Q: A site made of helices, with exposed hydrocarbon side chains among charged and polar ones, asks a binder to cover greasy surface without stranding the groups that prefer water. How does a minibinder handle that on the DUF4168 domain-containing protein from Roseovarius?

The target sequence is: MPTRTIFKATTTAIALAFAAAPVTVVTTQTAAAQQDASYSTEELDIFTEALLQVADVRQRYSTLVQSAETEEQQAAIVEEANTEIMQVIEDTEGLTLDRYTEIAVAANNDQTLNQRIIKRVQAMNDQNQ

The starting binder is: MSEEIQLRAILAQPAYAYMPDEEGRKLFMKLYKAENDDDEEALEEILDKIFGIMEKYLERRKQ

Folding the sequences together gives this model.
Amino acid sequence: MPTRTIFKATTTAIALAFAAAPVTVVTTQTAAAQQDASYSTEELDIFTEALLQVADVRQRYSTLVQSAETEEQQAAIVEEANTEIMQVIEDTEGLTLDRYTEIAVAANNDQTLNQRIIKRVQAMNDQNQ
Amino acid sequence: MSEEIQLRAILAQPAYAYMPDEEGRKLFMKLYKAENDDDEEALEEILDKIFGIMEKYLERRKQ
């Protein structure tokens, strides 16, 4: 009786979501000449290192929010998470909260920049293998 | 969950600093829950709202 052995549910594949973007595209470098030209490789590396720390904090607090029993507990956990994350960003030399936000919005609106960031994340994760 | 949605959620985090009221807190609580539930449809809806807030903030600073 199989069961709910769906624990194969490892489909939660969660973690892997990062890798999807291969190919791509290549799009258009052309676009690059536009807004992306304001984001040097050095700045994007600094940004991506901060981004990975933010991701680690979010993962820890996401689990805590899941276990909270009341809305008031959830709110407190969210405030703690955000405080820690703002500290991570402010402690990153070469980056400020406003600059992080500018890059984040740009990446949300520019798939080429988005993919540059994803590739840097993947490269950093591969080094930690 | 797709990599793009996961990245967007991490990118959206600073918006909390721009909406420190109860509505912003509830929005982020919903974001974390949607992530834990792997509810990509909810995540996209919430993230669209959060990025809209960030864009409005950046637009005001350009004055």
């Amino acid at each position: 009786m199989p069961t709910r052995t769906i624990f194969k549910a490892t489909t939660t594949a969660i973690a892997l979501a990062f890798a999807a973007a291969p190919v791509t595209v290549v799009t258009t470098q052309t676009a690059a000449a536009q807004q992306d030209a304001s984001y040097s490789t050095e700045e994007l590396d600094i940004f991506t290192e901060a981004l990975l720390q933010v991701a680690d904090v979010r993962q820890r607090y996401s689990t805590l929010v899941q276990s909270a029993e009341t809305e008031e507990q959830q709110a407190a956990i969210v405030e703690e998470a955000n405080t820690e994350i703002m500290q991570v960003i402010e402690d990153t030399e070469g980056l400020t909260l406003d600059r992080y936000t500018e890059i984040a919005v740009a990446a949300n609106n520019d798939q080429t920049l988005n993919q540059r960031i994803i590739k840097r994340v993947q490269a950093m994760n591969d080094q930690n293998q | 969950m797709s990599e793009e949605i996961q990245l967007r959620a991490i990118l959206a985090q600073p918006a909390y600093a721009y909406m420190p009221d109860e509505e912003g807190r509830k929005l982020f609580m919903k974001l974390y829950k949607a992530e834990n539930d792997d509810d990509e449809e909810a995540l996209e809806e919430i993230l669209d709202k959060i990025f809209g807030i960030m864009e409005k903030y950046l637009e005001r600073r350009k004055q």

A: Every structure and binding effect here is computed, not measured in a laboratory. The binder uses three helices, with the first reaching the target's Phe47 and Leu51, the second its Arg58 and Glu79, and the third its Asp98 and Val105. Mutations are always in the binder, and each mutant is built from, and compared with, the best design so far.

Q: What do Leu11Met and Asp21Arg do?

A: Predicted affinity increases, and both are carried forward. In the first helix, Met11 keeps leucine's contacts with the target's Phe47 and Ala104 and also reaches Ala107. In the second, Asp21 has no steady partner, whereas Arg21 forms a salt bridge with the target's Glu79. Either mutation could account for the gain.

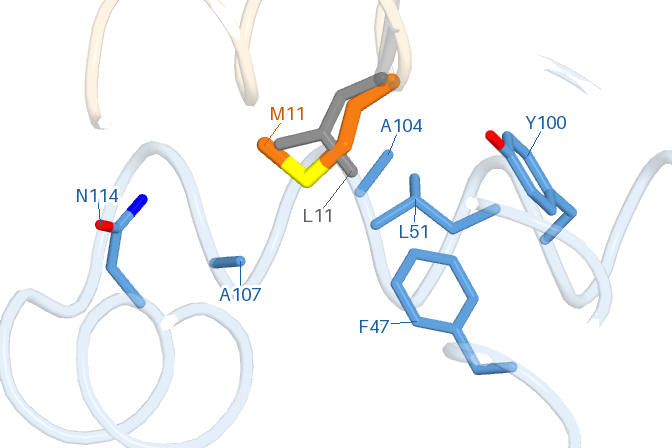
Leu11Met is shown near the target's Phe47, Ala104 and Ala107, with the old side chain gray, the new one orange and target residues blue. The close-ups each come from a single predicted structure, whose polar contacts are dashed; a bond that most other predictions lack is treated as absent in the text.

Q: And Arg21Asn with Phe51Leu?

A: The pair is predicted to impair binding and is dropped. Neutral Asn21 loses the bridge to Glu79. In the third helix, the smaller Leu51 still meets the target's Val105 and Asn108 but leaves Ala104. Both losses are plausible causes.

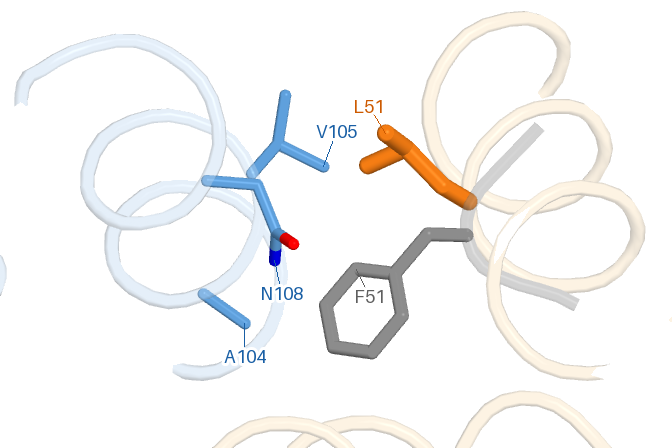
Phe51Leu is shown with the target's Ala104, Val105 and Asn108.

Q: How do Glu3Ser and Leu58Lys fare?

A: Predicted affinity decreases, so neither stays. Near the binder's N-terminus, Ser3 trades a hydrogen bond to the target's Gln122 for contact with its Phe18. Lys58 retains the target's Glu102 and Val105 but loses Thr101, and the neighboring binder residue Tyr57 lets go of Asp98. A nearby acid evidently does not guarantee that lysine helps.

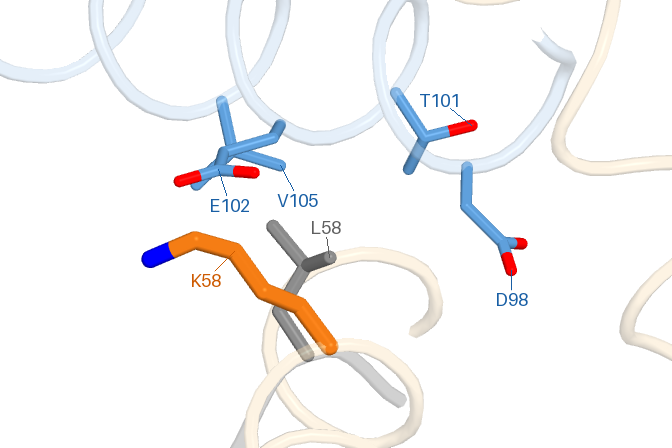
Leu58Lys is shown with the target's Thr101, Glu102 and Val105.

Q: What about Pro14Leu with Glu55Lys?

A: Predicted affinity is essentially unchanged, and the mutant is set aside. Leu14 adds the target's Met86 and Ile89 to proline's partners, Leu97 and Tyr100. Lys55, however, loses glutamate's hydrogen bond to the target's Asn109 and only grazes Val105. The gains and losses may cancel.

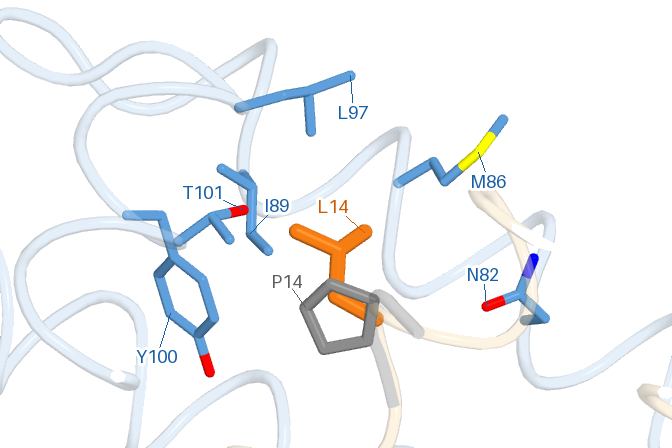
Pro14Leu is shown with the target's Met86, Ile89, Leu97 and Tyr100.

Q: What happens with Gln13Ala?

A: It is predicted to improve binding and joins the best design so far. This first-helix glutamine hydrogen-bonds to the target's Arg58 and touches Ile85, while alanine keeps only Ile85. Elsewhere, the binder's Tyr18 gains a hydrogen bond to the target's Leu97 backbone, and its Lys33 gains one to Gln74. The smaller residue may let the surrounding interface settle better.

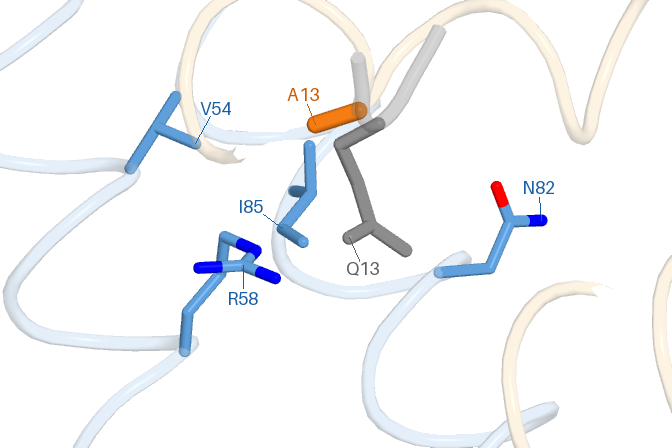
Gln13Ala is shown with the target's Arg58 and Ile85.

Q: And Tyr16Ile?

A: Predicted affinity falls, so tyrosine stays. Its ring, in the first helix, lies against the target's Val78 and Asn82. Isoleucine keeps Asn82 but exchanges Val78 for Met86, and the binder's Tyr18 loses its packing with Leu97. A flat ring may fit this surface better than a short, branched chain.

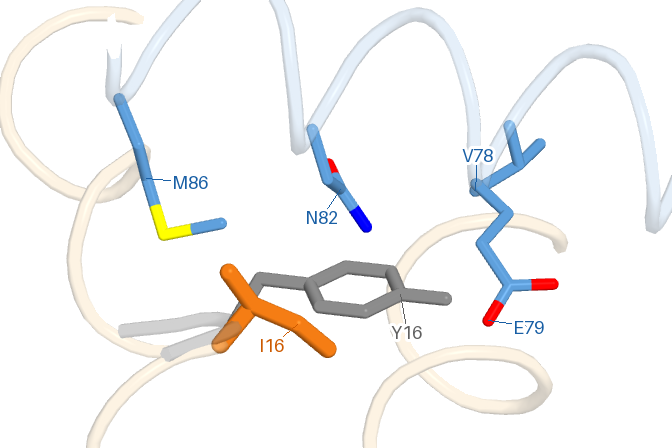
Tyr16Ile is shown with the target's Val78, Asn82 and Met86.

Q: What comes of Arg8Ser with Tyr18Leu?

A: Predicted affinity holds steady, and neither is adopted. Ser8 loses arginine's hydrogen bond to the target's Asn108. Leu18 still touches the target's Leu97 but gives up tyrosine's hydrogen bonds to that residue's backbone, Asp98 and Thr101. The contacts do not readily explain why this costs so little.

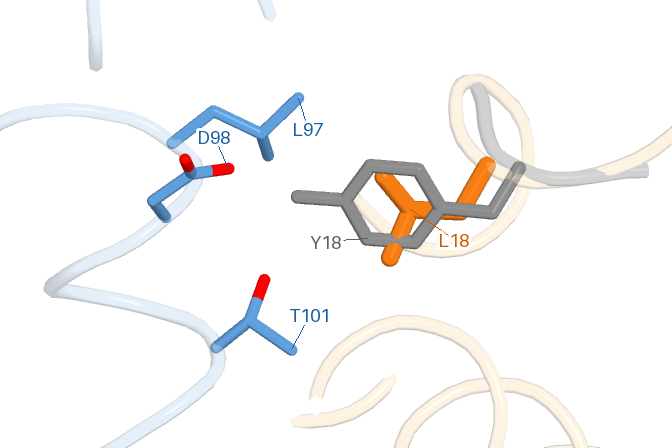
Tyr18Leu is shown with the target's Leu97, Asp98 and Thr101.

Q: How about Glu4Val and Arg61Asp?

A: Together they are predicted to impair binding and are discarded. Val4 cannot make glutamate's hydrogen bonds to the target's Gln111 and Gln115. In the third helix, Arg61 forms salt bridges with the target's Asp98 and Glu102, whereas Asp61 puts a negative charge beside Asp98. Repulsion probably contributes, though its share is not isolated.

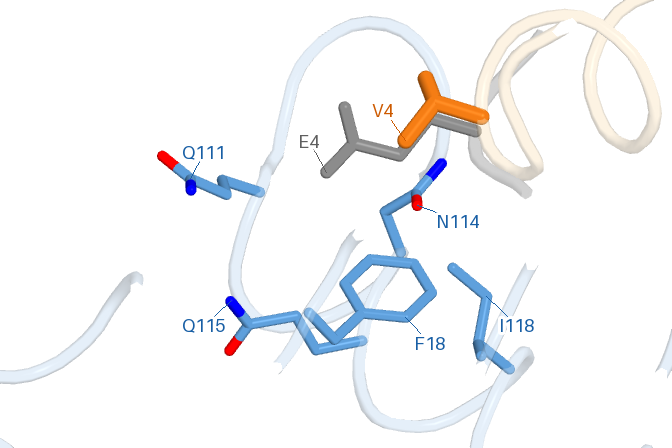
Glu4Val is shown with the target's Gln111, Asn114 and Gln115.

Q: What is the effect of Tyr18Ser with Arg25Val?

A: Predicted affinity decreases, and the mutant is left behind. Ser18 makes no steady contact, abandoning the target's Leu97, Asp98 and Thr101. In the second helix, Val25 keeps arginine's contact with the target's Ala75 and adds Glu79. Unlike leucine, serine may be too small at position 18, although valine could share the blame.

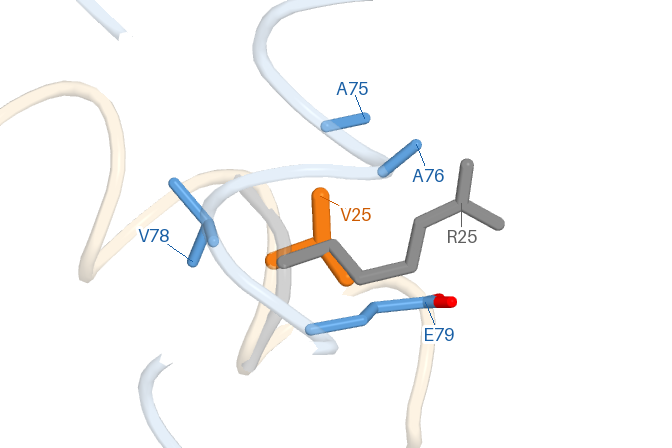
Arg25Val is shown with the target's Ala75 and Glu79.

Q: And Met11Leu with Tyr16Phe?

A: There is no appreciable change in predicted affinity, so neither is kept. Leu11 gives up the target's Ala107, and Phe16 retains Asn82 but loses Val78. Tolerance of this reversion hints that Arg21 matters more than Met11 in their joint gain, though the background differs.

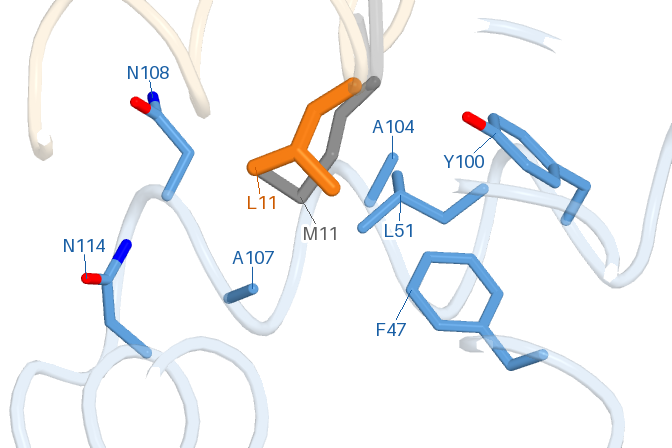
Met11Leu is shown with the target's Phe47, Ala104 and Ala107.

Q: What do Tyr32Trp and Glu35Trp do?

A: Predicted binding stays about the same, and the best design so far stands. In the second helix, Trp32 adds the target's Tyr61 and Ala81 to tyrosine's partners, Arg58, Ser62, Val65 and Val78. Trp35 replaces a salt bridge to Arg58 with packing and reaches the target's Phe7 and Lys8. Lost contacts at the binder's Ala13, Tyr16 and Arg25 may offset the extra coverage.

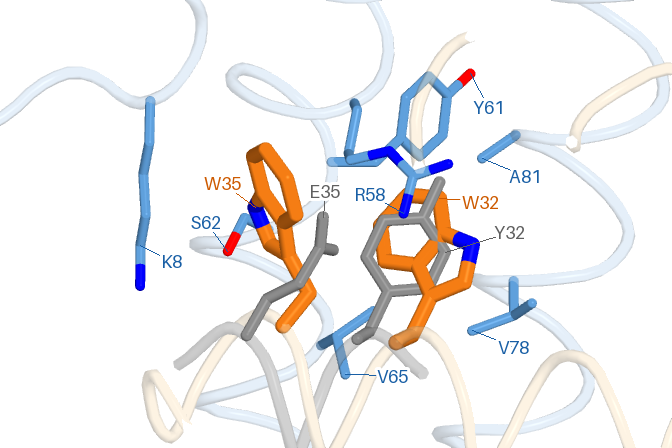
Tyr32Trp and Glu35Trp are shown with the target's Lys8, Arg58, Tyr61 and Val78.

Q: What about Ala17Met with Tyr32Arg?

A: This combination is predicted to impair binding and is not retained. In the first helix, Met17 adds the target's Asn82 to alanine's contact with Met86. Arg32 hydrogen-bonds to the target's Ser62 backbone but loses Arg58 and Val78. A positive charge may be a poor substitute for a ring near that arginine, though methionine could also be responsible.

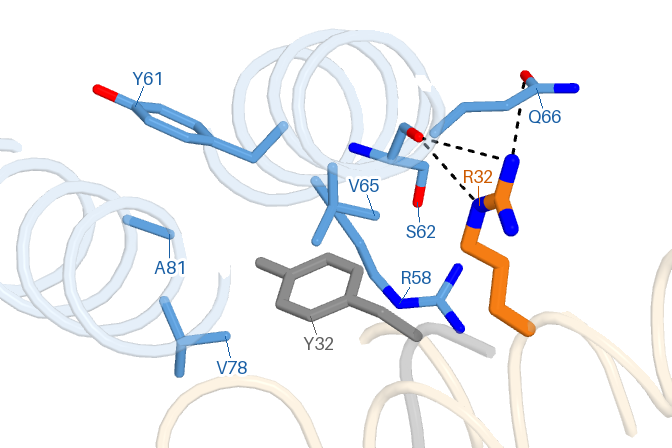
Tyr32Arg is shown with the target's Arg58, Ser62, Val65 and Val78.

Q: How do Met11Gln and Phe28Trp compare?

A: They leave predicted affinity about level and are passed over. Polar Gln11 keeps the target's Ala104 but loses Phe47 and Ala107. In the second helix, Trp28 rests against the target's Val78, which phenylalanine only brushes, perhaps compensating.

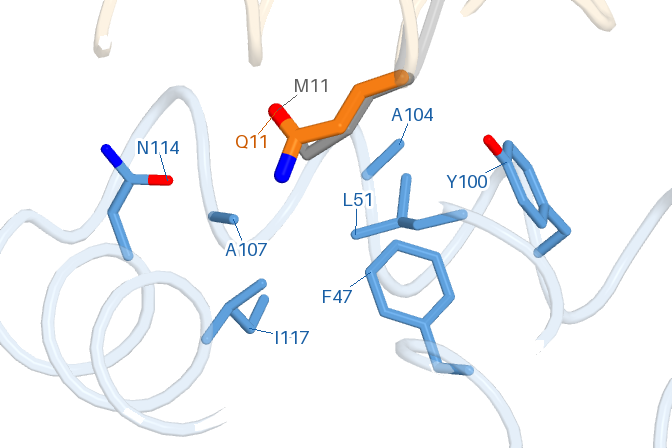
Met11Gln is shown with the target's Phe47, Ala104 and Ala107.

Q: And Pro14Lys with Tyr18Phe?

A: Predicted affinity decreases sharply, so both are dropped. Lys14 keeps the target's Leu97 and Tyr100 and adds Ile89, bringing a charge into greasy surroundings. Phe18 loses tyrosine's hydrogen bonds and touches only Thr101. Since the Leu18 mutant tolerates losing those bonds, lysine is the likelier culprit, but neither mutation is tested alone.

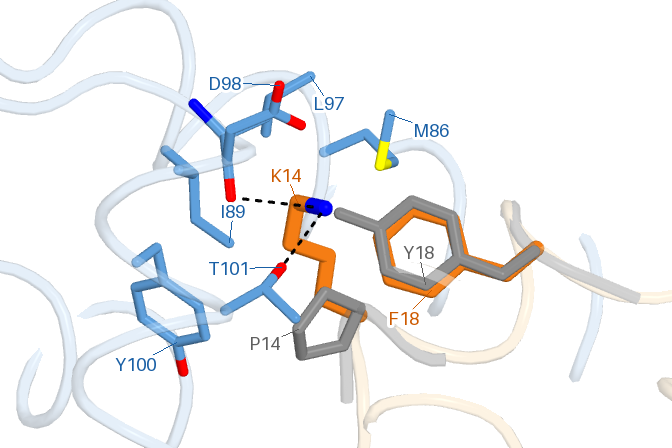
Pro14Lys and Tyr18Phe are shown with the target's Ile89, Leu97, Asp98, Tyr100 and Thr101.

Q: What happens with Pro14Ser and Met29Leu?

A: The pair is predicted to improve binding and is carried forward. Ser14 preserves proline's contacts with the target's Leu97 and Tyr100, and adds a hydrogen bond to Thr101. In the second helix, Leu29 keeps the target's Gln74 and adds Val78. The binder's Tyr16 also gains a hydrogen bond to Glu79. The credit cannot be divided.

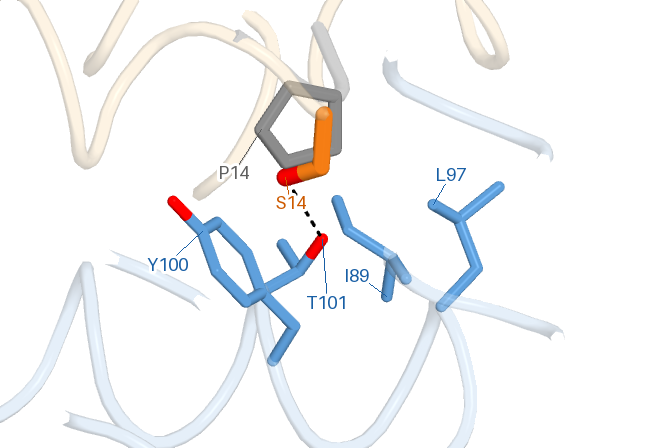
Pro14Ser is shown with the target's Leu97, Tyr100 and Thr101.

Q: What about Tyr16Ile with Tyr32Phe?

A: Predicted affinity goes down, and both tyrosines stay. Ile16 keeps the target's Asn82 but loses Met86 and the hydrogen bond to Glu79. Phe32 meets the same target residues as tyrosine: Arg58, Ser62 and Val78. Tyr16Ile is the likelier cause, being unfavorable on its own earlier.

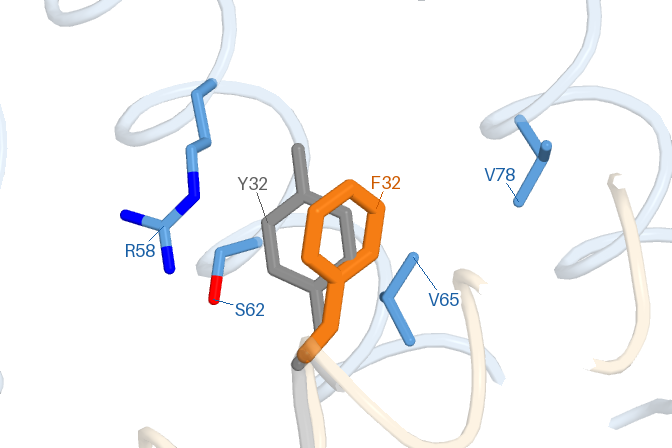
Tyr32Phe is shown with the target's Arg58, Ser62 and Val78, with the old binder laid onto the new pose.

Q: And Phe51Tyr with Met54Glu?

A: These are predicted to impair binding and are not kept. Tyr51 still meets the target's Ala104, Val105 and Asn108, and Glu54 still meets Thr101 and Val105. Unchanged partners do not explain the result, but shielding more polar groups from water against this patch may be costly.

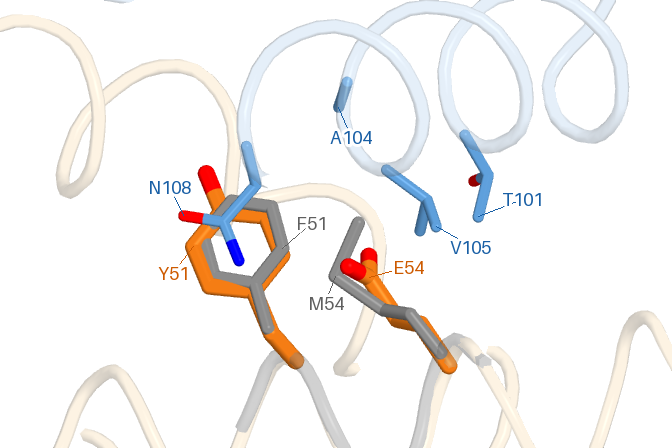
Phe51Tyr and Met54Glu are shown with the target's Thr101, Ala104, Val105 and Asn108.

Q: How does Ile10Ala with Tyr32Phe fare?

A: Predicted affinity hardly moves, so neither is adopted. Ala10 loses the target's Leu51 but keeps Val54, Ala55 and a backbone hydrogen bond to Tyr100. The binder's Met11 now reaches Leu51, and Phe32 adds the target's Tyr61, Val65 and Ala81, possibly making up the difference.

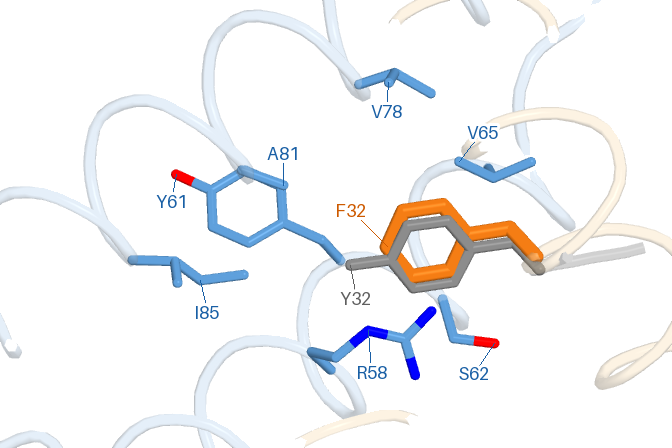
Tyr32Phe is shown with the target's Arg58, Tyr61, Val65, Val78 and Ala81.

Q: Which design is best overall?

A: The one combining Leu11Met, Gln13Ala, Pro14Ser, Asp21Arg and Met29Leu. Its predicted affinity is far higher than the starting binder's, and its interface is modelled with confidence.

Its sequence is: MSEEIQLRAIMAASAYAYMPREEGRKLFLKLYKAENDDDEEALEEILDKIFGIMEKYLERRKQ

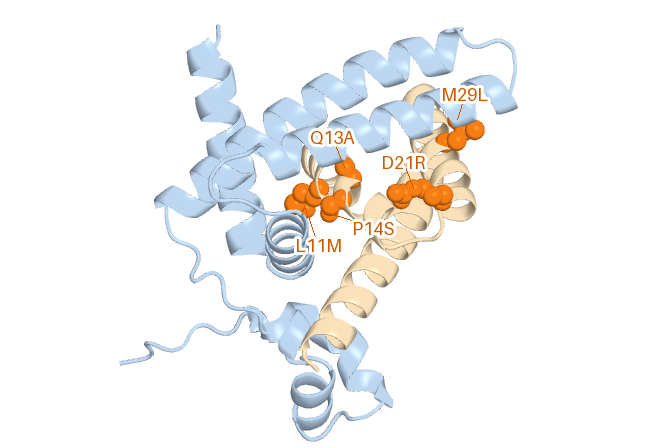
The final complex is shown with the target pale blue, the binder pale orange and the side chains that differ from the start as orange spheres.

Q: What does this target want from a binder?

A: The predictions favor nonpolar coverage with well-placed charges around it. The binder's Leu7, Ile10 and Met11 cover the patch around the target's Phe47, Leu51 and Ile117, with some tolerance at 10 and 11. Its Phe51, Met54 and Leu58 supply hydrophobic bulk around the target's Val105, and Leu29 meets Val78.

On the binder, the predictions also favor alanine at 13, a small hydrogen-bonding serine at 14, aromatic rings at 16 and 32, and tyrosine or leucine at 18. Arginines at 21 and 61 complement the target's Glu79, Asp98 and Glu102.

Isoleucine at 16 is the clearest thing to avoid. On evidence from paired mutations, the predictions also disfavor lysine at 14 or 58, serine at 18, arginine at 32, and acids at 54 or 61.